The target is a DUF1858 domain-containing protein from Eubacteriales, and the binder is an antibody Fv. The site is largely helical, with a hydrophobic patch flanked by lysines and an arginine. Every structure and binding outcome here is computed, not measured.

Target sequence: MKFNSRTKATEIMNEYPWLLDELIKVDGRFKAAKSPVGKIMLKNATVADICKFAKVDEGTLLENLEKFVKDHENK

Starting antibody: VH: QVQLVQSGAEVKKPGASVKVSCKAFGYTFTDYVIHWVRQAPGQGLEWVGWIIPEDGATNYAQKFQGRVTMTRDTSISTAYMELSRLRSDDTAVYYCARLSFIGKEVDIWGQGTMVTVSS VL: DIQMTQSPSSVSASVGDRVTIACRASESVHPFLNWYQQRPGKAPQLLIYAANDLESGVPSRFSGSGSGTDFTLTINSLQPEDFATYYCQQIGSETFTFGGGTKLEIK

The predicted pose of the binder on its target:
């Protein structure tokens, strides 16, 4: 899928259920997505919301999402 | 008007249990984590535990493991904290609070419930 | 449980002063750290979330900063209503630990 700042976390997690574990490998801050705060926050969050909450650069996150999906699909 | 309204003050003897209620108004109860915080007279804030109202999942501070139980009733938007085997150092004001995640919504605390444990 | 160490435990200051309060976590919690103000007899009120973001309605004289395990609350140009107790809290783990608090008193 195409990723942008308005893409919902639930759309990403439904389409690519493996992706969170890959993100955690490159940035430990994403481990908070498994916390109680993360679980609730992600129900209605966009990429932009995630980046604001976790203090993550949006451009970097979008690039990593596309890279991980492309790499996984070429396997 | 978003608010959390707690049950009234309790006076208990050592060894008893207390159950404090926390009713939510003005927001979707299942969309937020509720946590419980206590404050003994003249002391700091002490986290007791949290509950996720949607599925009832909980976690408790280590010192309360085995003595505290947090539950909720989503049909009446109410969270509960029960503390058993009370002792005098459990005397405190007990707060329920809804966490603010993104700053879009005002942080909300209940008014507090005084629990006094004395013989 | 993550330990939160807050310092100083108390500070005495005058209106107009700048005050800095420190909070240290036993492991990395950045950016998942909140600051609260509590006035006597009142429930705590959130000032800062996500280490450095002001809650709605909080005056700009309050600011937060920090990285890794070390966090700071700064109050510029103290006002009479700022004399209260301040707490940090981490929410980045399965527990939500508070610091011990800092009581800010009028000199």
């Amino acid at each position: 899928m195409k990723f942008n700042s308005r893409t919902k976390a639930t759309e990403i997690m439904n389409e690519y259920p493996w992706l969170l574990d890959e993100l955690i490998k490159v940035d430990g801050r994403f481990k908070a997505a498994k916390s109680p705060v993360g679980k609730i926050m992600l129900k209605n969050a966009t990429v932009a919301d995630i980046c604001k909450f976790a203090k993550v650069d949006e451009g970097t996150l979008l690039e990593n999402l596309e890279k991980f999906v492309k790499d996984h699909e070429n396997k | 008007q978003v608010q959390l309204v707690q049950s009234g003050a309790e006076v208990k003897k050592p060894g008893a249990s207390v159950k404090v209620s926390c009713k939510a108004f003005g927001y979707t109860f299942t969309d937020y984590v509720i946590h419980w915080v206590r404050q003994a007279p003249g002391q700091g804030l002490e986290w007791v535990g949290w509950i996720i109202p949607e599925d009832g999942a909980t976690n408790y501070a280590q010192k309360f493991q085995g003595r505290v139980t947090m539950t909720r009733d989503t049909s009446i938007s109410t969270a509960y904290m029960e503390l058993s085997r009370l002792r005098s150092d459990d005397t405190a004001v007990y707060y329920c609070a809804r966490l603010s995640f993104i700053g879009k919504e005002v942080d909300i605390w209940g008014q507090g419930t005084m629990v006094t444990v004395s013989s | 449980d993550i330990q939160m160490t807050q310092s100083p435990s108390s500070v005495s200051a005058s209106v107009g002063d700048r005050v800095t309060i420190a909070c240290r976590a036993s492991e990395s919690v950045h950016p998942f750290l909140n600051w609260y103000q509590q006035r006597p007899g009142k429930a705590p009120q959130l000032l800062i979330y996500a280490a450095n973001d002001l809650e709605s309605g909080v005056p700009s004289r309050f600011s937060g900063s920090g990285s890794g395990t070390d966090f700071t609350l700064t109050i510029n140009s103290l006002q009479p209503e700022d004399f209260a107790t301040y707490y940090c809290q981490q929410i980045g783990s399965e527990t939500f630990t508070f610091g011990g608090g800092t009581k800010l008193e009028i000199k």

Numbering runs sequentially along each chain. Antibody residues are marked heavy or light; all others are the target's. Each step is compared with the reference, the best design so far.

## Step 1: Four positions

Problem: Heavy Asp55 forms a salt bridge with Lys39, light Phe32 rests against Ala32 and Phe53, light Asn52 hydrogen-bonds to Lys55, and light Ser93 makes no lasting contact. Do you think heavy D55Y with light F32Y, N52Q and S93W pushes predicted affinity up or down?

Solution: Down, so the start remains the reference. The variant cannot be placed reliably on the target, and no single mutation can be blamed.

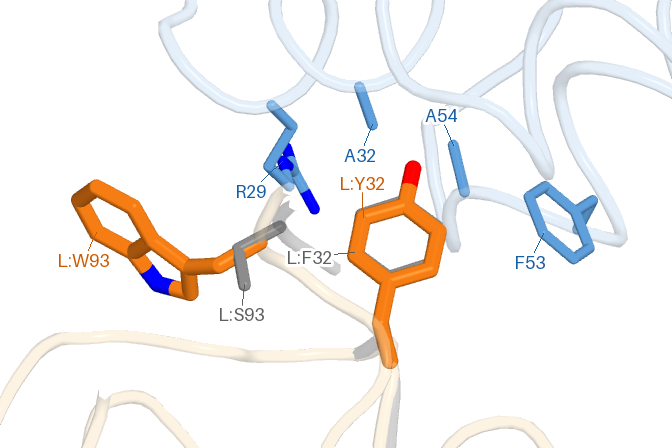
Light F32Y and S93W overlaid on the earlier pose near Ala32 and Phe53, with old side chains gray, new ones orange and target residues blue. Throughout, dashed lines are the polar contacts of just the one model drawn; only those that persist from model to model count as bonds in the text.

## Step 2: Heavy Thr30

Problem: Heavy Thr30 grazes Ile40 and Lys43. Could you tell me whether T30H improves predicted affinity?

Solution: No, it holds steady and the reference stays. Histidine only brushes Lys43, suggesting a peripheral position.

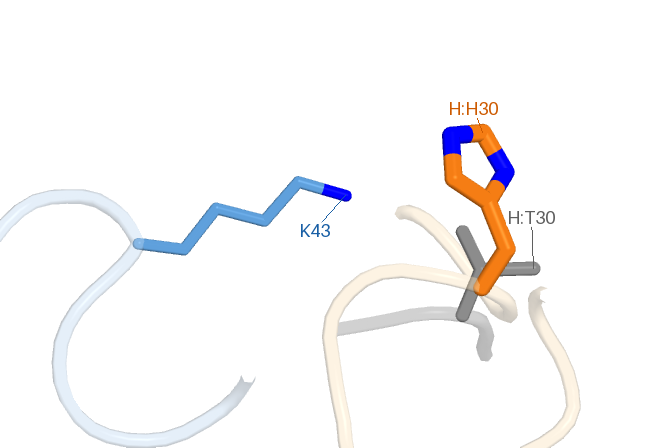
Heavy T30H beside Lys43.

## Step 3: Light Asn52

Problem: Light Asn52 hydrogen-bonds to Lys55. Up, down, or flat: modelled binding after N52D?

Solution: Flat, so asparagine stays. Aspartate makes a salt bridge with Lys55, but the cost of shedding water may offset the added attraction.

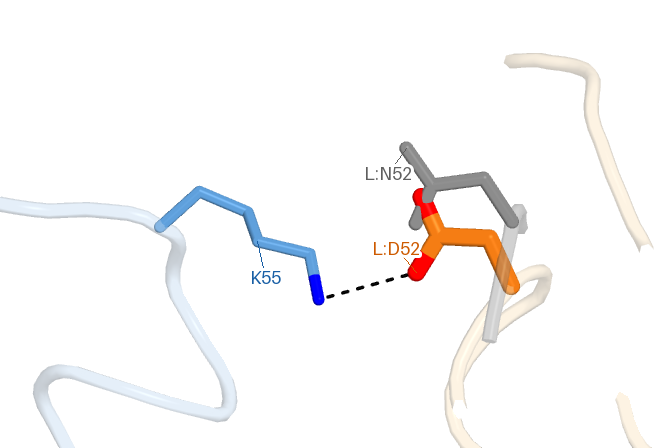
Light N52D beside Lys55.

## Step 4: Heavy Asp55

Problem: Heavy Asp55 pairs with Lys39. I'd welcome your opinion: does D55E push predicted affinity up or down?

Solution: Neither direction, it seems, and aspartate stays. Glutamate loses the salt bridge and merely skims Pro36, so that bridge probably contributes little.

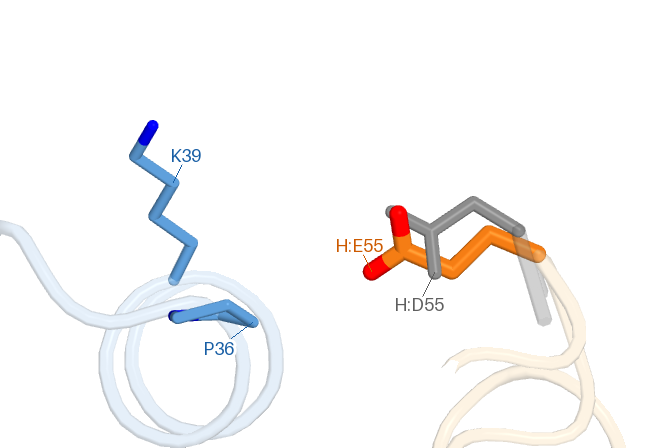
Heavy D55E with Pro36 and Lys39.

## Step 5: Light Asn52 again

Problem: Light N52Y puts an aromatic ring where asparagine hydrogen-bonds to Lys55. Does it improve computed affinity?

Solution: No, it is steady, and the reference stands. Tyrosine lies against Lys55, while light Pro31 shifts from Ala54 and Lys55 to Phe53. The position seems to tolerate several ways of meeting lysine.

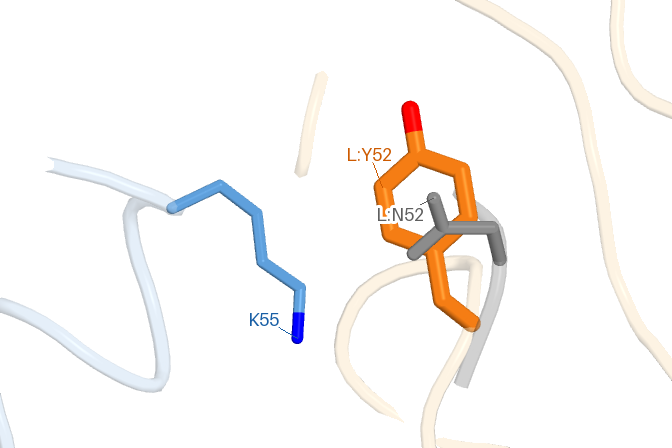
Light N52Y beside Lys55.

## Step 6: Light Ala50

Problem: Light Ala50 sits just within reach of Phe53 and Lys55. Up, down, or flat: predicted binding after A50K?

Solution: Down, so alanine stays. No dependable pose emerges, but a long, positive side chain could crowd Phe53 and repel Lys55.

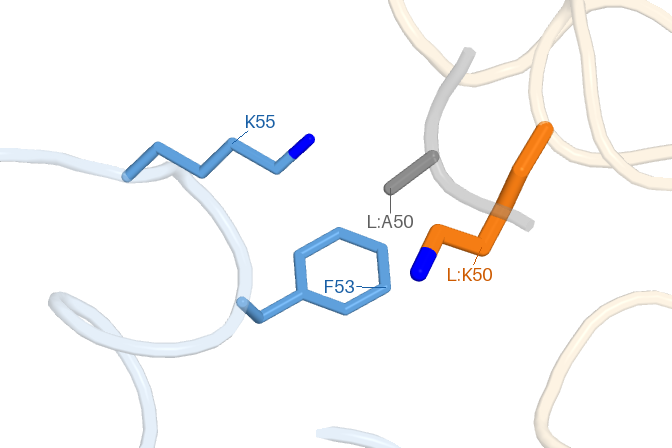
Light A50K with Phe53 and Lys55.

## Step 7: Light His30

Problem: Light His30 has only a glancing contact with Arg29. Would you say H30Y pushes modelled affinity up or down?

Solution: Up, making this the new reference. Tyrosine settles against Lys55, and its larger ring may cover the lysine's hydrocarbon stem.

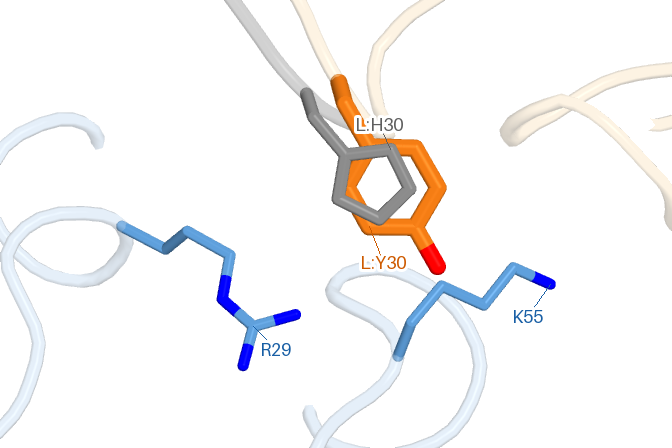
Light H30Y with Arg29 and Lys55.

## Step 8: Around the lysines

Problem: Heavy Asp31 forms a salt bridge with Lys43. Light Pro31 contacts Arg29, Ala54 and Lys55, light Tyr49 grazes Lys52, and light Asn52 hydrogen-bonds to Lys55. Does heavy D31Y with light P31M, Y49D and N52E improve predicted affinity?

Solution: No, it drops sharply, and none is kept. Losing the charge opposite Lys43 may contribute, but four mutations and an uncertain pose leave the cause open.

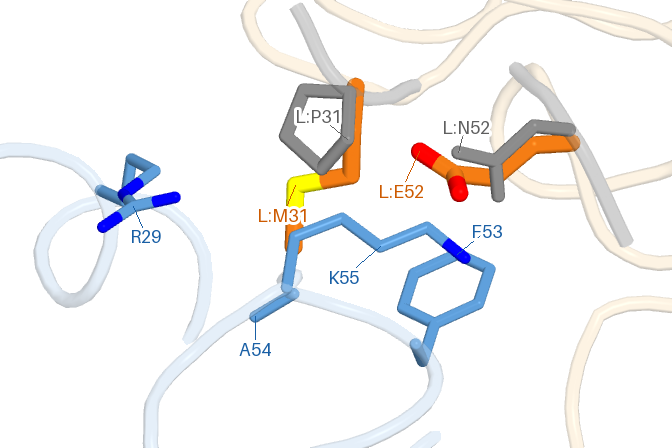
Light P31M and N52E overlaid on the earlier pose near Arg29, Ala54 and Lys55.

## Step 9: Light Pro31

Problem: Light Pro31 nestles against Arg29, Ala54 and Lys55. Up, down, or flat: computed binding after P31E?

Solution: Flat, so proline stays. Glutamate forms a salt bridge with Arg29 and still touches Lys55. The cost of ordering a flexible side chain may cancel the benefit.

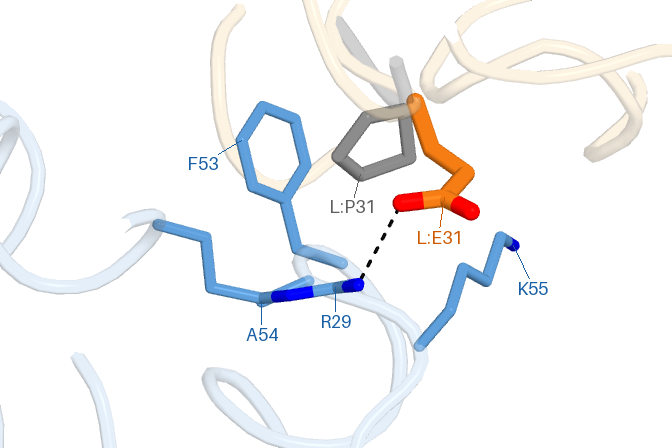
Light P31E with Arg29, Ala54 and Lys55.

## Step 10: Heavy Ser100

Problem: Heavy Ser100, in CDR-H3, has no consistent contact with the target. In your opinion, does S100V push predicted affinity up or down?

Solution: Up, and valine joins the reference. It makes no lasting contact either, but heavy Phe101 gains Gly38, heavy Glu105 gains Met41, and heavy Val33 trades Ile40 for Met41. The branched side chain may help indirectly by shaping the loop.

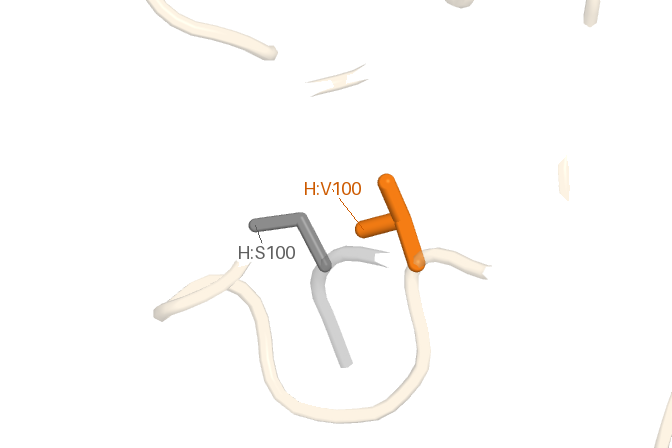
Heavy S100V, with no target residue close enough to draw.

## Step 11: Light Asp53

Problem: Light Asp53 forms salt bridges with Lys52 and Lys55. Could you tell me whether D53W improves modelled affinity?

Solution: No, it drops, and aspartate stays. Tryptophan lies against both lysines and hydrogen-bonds to the Lys52 backbone, while heavy Phe101 loses Phe53. The new packing apparently cannot replace a negative charge between two positive ones.

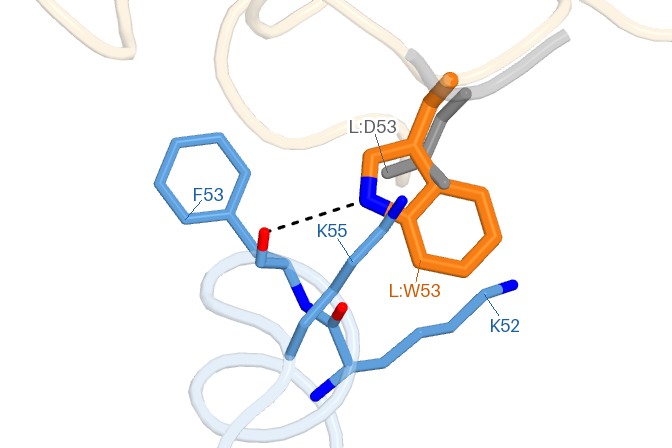
Light D53W with Lys52, Phe53 and Lys55.

## Step 12: Light Pro31 again

Problem: Light Pro31 still touches Arg29, Ala54 and Lys55. Up, down, or flat: predicted binding after P31S?

Solution: Up, and serine is carried forward. It keeps the Lys55 contact and hydrogen-bonds to the Phe53 backbone. Light Tyr30 moves from Lys55 to Gly28, and heavy Glu54 loses its bridge to Lys43. A small hydrogen-bond donor may let CDR-L1 fit more closely.

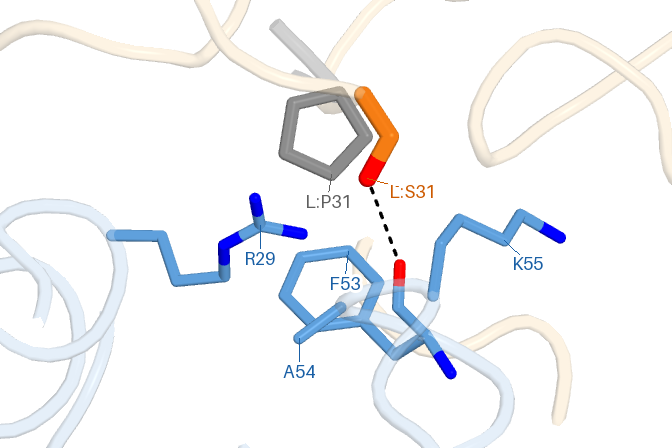
Light P31S with Arg29, Phe53 and Lys55.

## Step 13: Heavy Val106

Problem: Heavy Val106, in CDR-H3, has no regular partner on the target. Do you expect V106G to push computed affinity up or down?

Solution: Neither, it seems, so valine stays. Glycine also lacks a partner, and the contacts gained and lost elsewhere appear to balance.

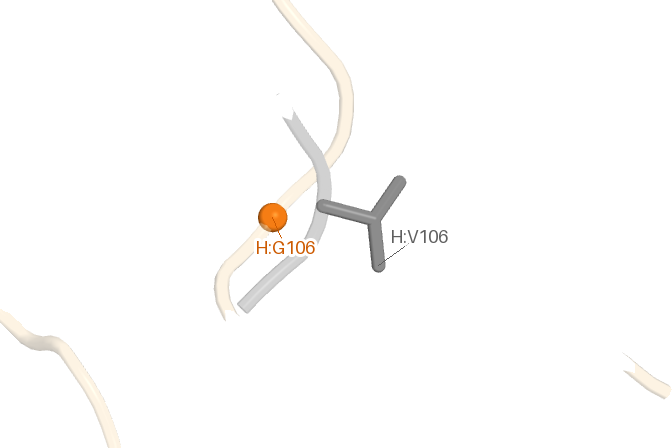
Heavy V106G, with no target residue near enough to show.

## Step 14: CDR-H3 and CDR-L1

Problem: Heavy Leu99 skims Val37 and Met41, and heavy Phe101 covers Val37, Gly38, Met41, Leu42 and Phe53. Light Val29 makes no lasting contact, while light Phe32 meets Arg29, Ala32, Phe53 and Ala54. Do heavy L99I and F101S with light V29I and F32Y improve predicted affinity?

Solution: Yes, it improves, and all four enter the reference. Heavy Ile99 presses on Met41, heavy Ser101 only brushes Ile40 and Met41, and light Ile29 stays off the target. Light Tyr32 keeps Phe53 and Ala54 and hydrogen-bonds to the Arg29 backbone, while heavy Glu54 regains Lys43. These gains may outweigh the lost ring, though no mutation can be credited alone.

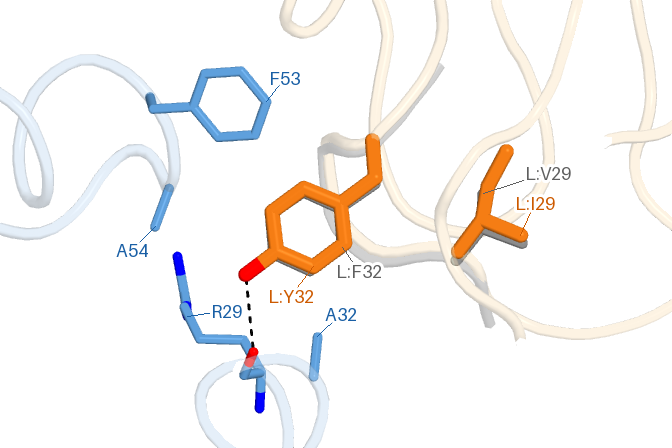
Light F32Y and V29I with Arg29, Ala32, Phe53 and Ala54.

## Step 15: Two mutations per chain

Problem: Heavy Asp31 pairs with Lys43. Heavy Ile102 shares a backbone hydrogen bond with Met41 and sits among Met41, Leu42, Ala45, Asp49 and Phe53. Light Tyr49, in the framework, hydrogen-bonds to Lys52 and touches Phe53, while light Glu94 grazes Ser35 and Pro36. Up, down, or flat: modelled binding after heavy D31W and I102Y with light Y49Q and E94S?

Solution: Far down, so the reference stands. Heavy Trp31 only skims Ile40, heavy Tyr102 retains just Phe53, and neither new light residue holds a contact. The combined losses probably explain the fall, but their shares are unknown.

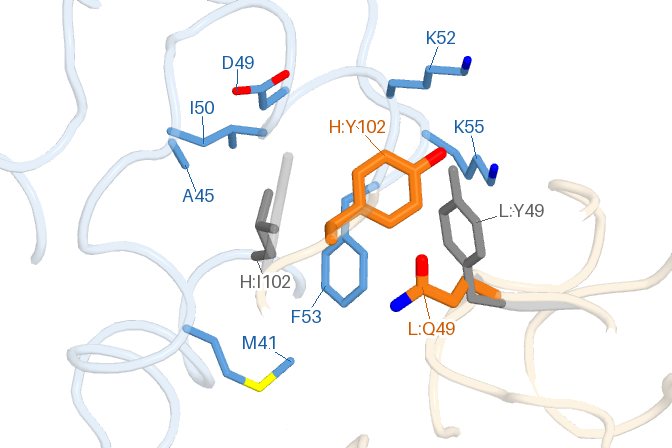
Heavy I102Y and light Y49Q with Met41, Ala45, Asp49, Lys52 and Phe53.

## Step 16: Light Ser31

Problem: Light Ser31 hydrogen-bonds to the Phe53 backbone and touches Lys55. What is your view: does S31W push predicted affinity up or down?

Solution: Down by a wide margin, so serine stays. Tryptophan also bonds to that backbone and contacts Arg29, Phe53, Ala54 and Lys55, so its own contacts do not explain the drop. However, light Tyr32 loses Ala54 and light Tyr49 loses Phe53, suggesting that its bulk displaces its neighbors.

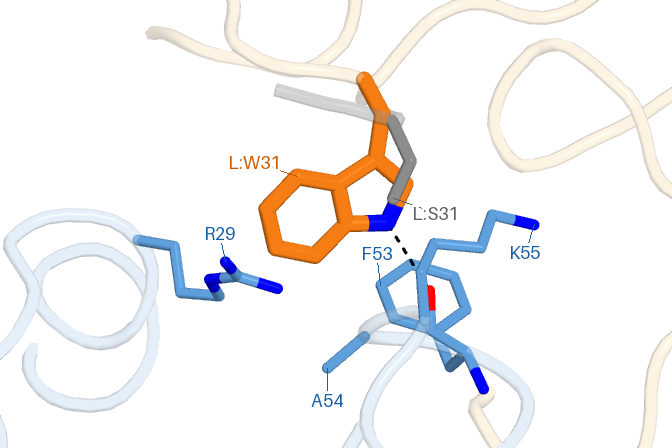
Light S31W with Arg29, Phe53, Ala54 and Lys55.

## What this target wants

The best design comes from step 14 and is predicted to bind far better than the start. It carries heavy L99I, S100V and F101S, and light V29I, H30Y, P31S and F32Y.

Its sequence: VH: QVQLVQSGAEVKKPGASVKVSCKAFGYTFTDYVIHWVRQAPGQGLEWVGWIIPEDGATNYAQKFQGRVTMTRDTSISTAYMELSRLRSDDTAVYYCARIVSIGKEVDIWGQGTMVTVSS VL: DIQMTQSPSSVSASVGDRVTIACRASESIYSYLNWYQQRPGKAPQLLIYAANDLESGVPSRFSGSGSGTDFTLTINSLQPEDFATYYCQQIGSETFTFGGGTKLEIK

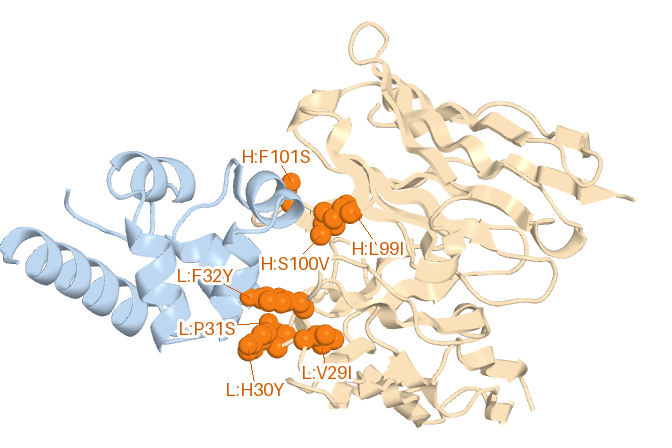
The final complex, with the target pale blue, the binder pale orange and side chains that differ from the start as orange spheres.

The predictions favor a hydrophobic center. Heavy Val33, Trp50 and Ile52, with light Phe96, cover the patch of Pro36, Val37 and Ile40. Heavy Ile99 and Ile102 meet Met41, and valine beats serine at heavy 100, probably by supporting the loop.

At the positive rim, they favor acids: heavy Asp31 and Glu54 face Lys43, and light Asp53 faces Lys52 and Lys55. Around Arg29 and Phe53, the preferred design has tyrosines at light 30, 32 and 49, with a small serine at light 31 bonding to the target's backbone. Light 52 is more forgiving.

The predictions argue against great bulk at light 31, lysine at light 50 and trading light Asp53 for tryptophan. Aromatics at heavy 31 or 102 and replacements for light Tyr49 also look risky, though they appear only in combinations.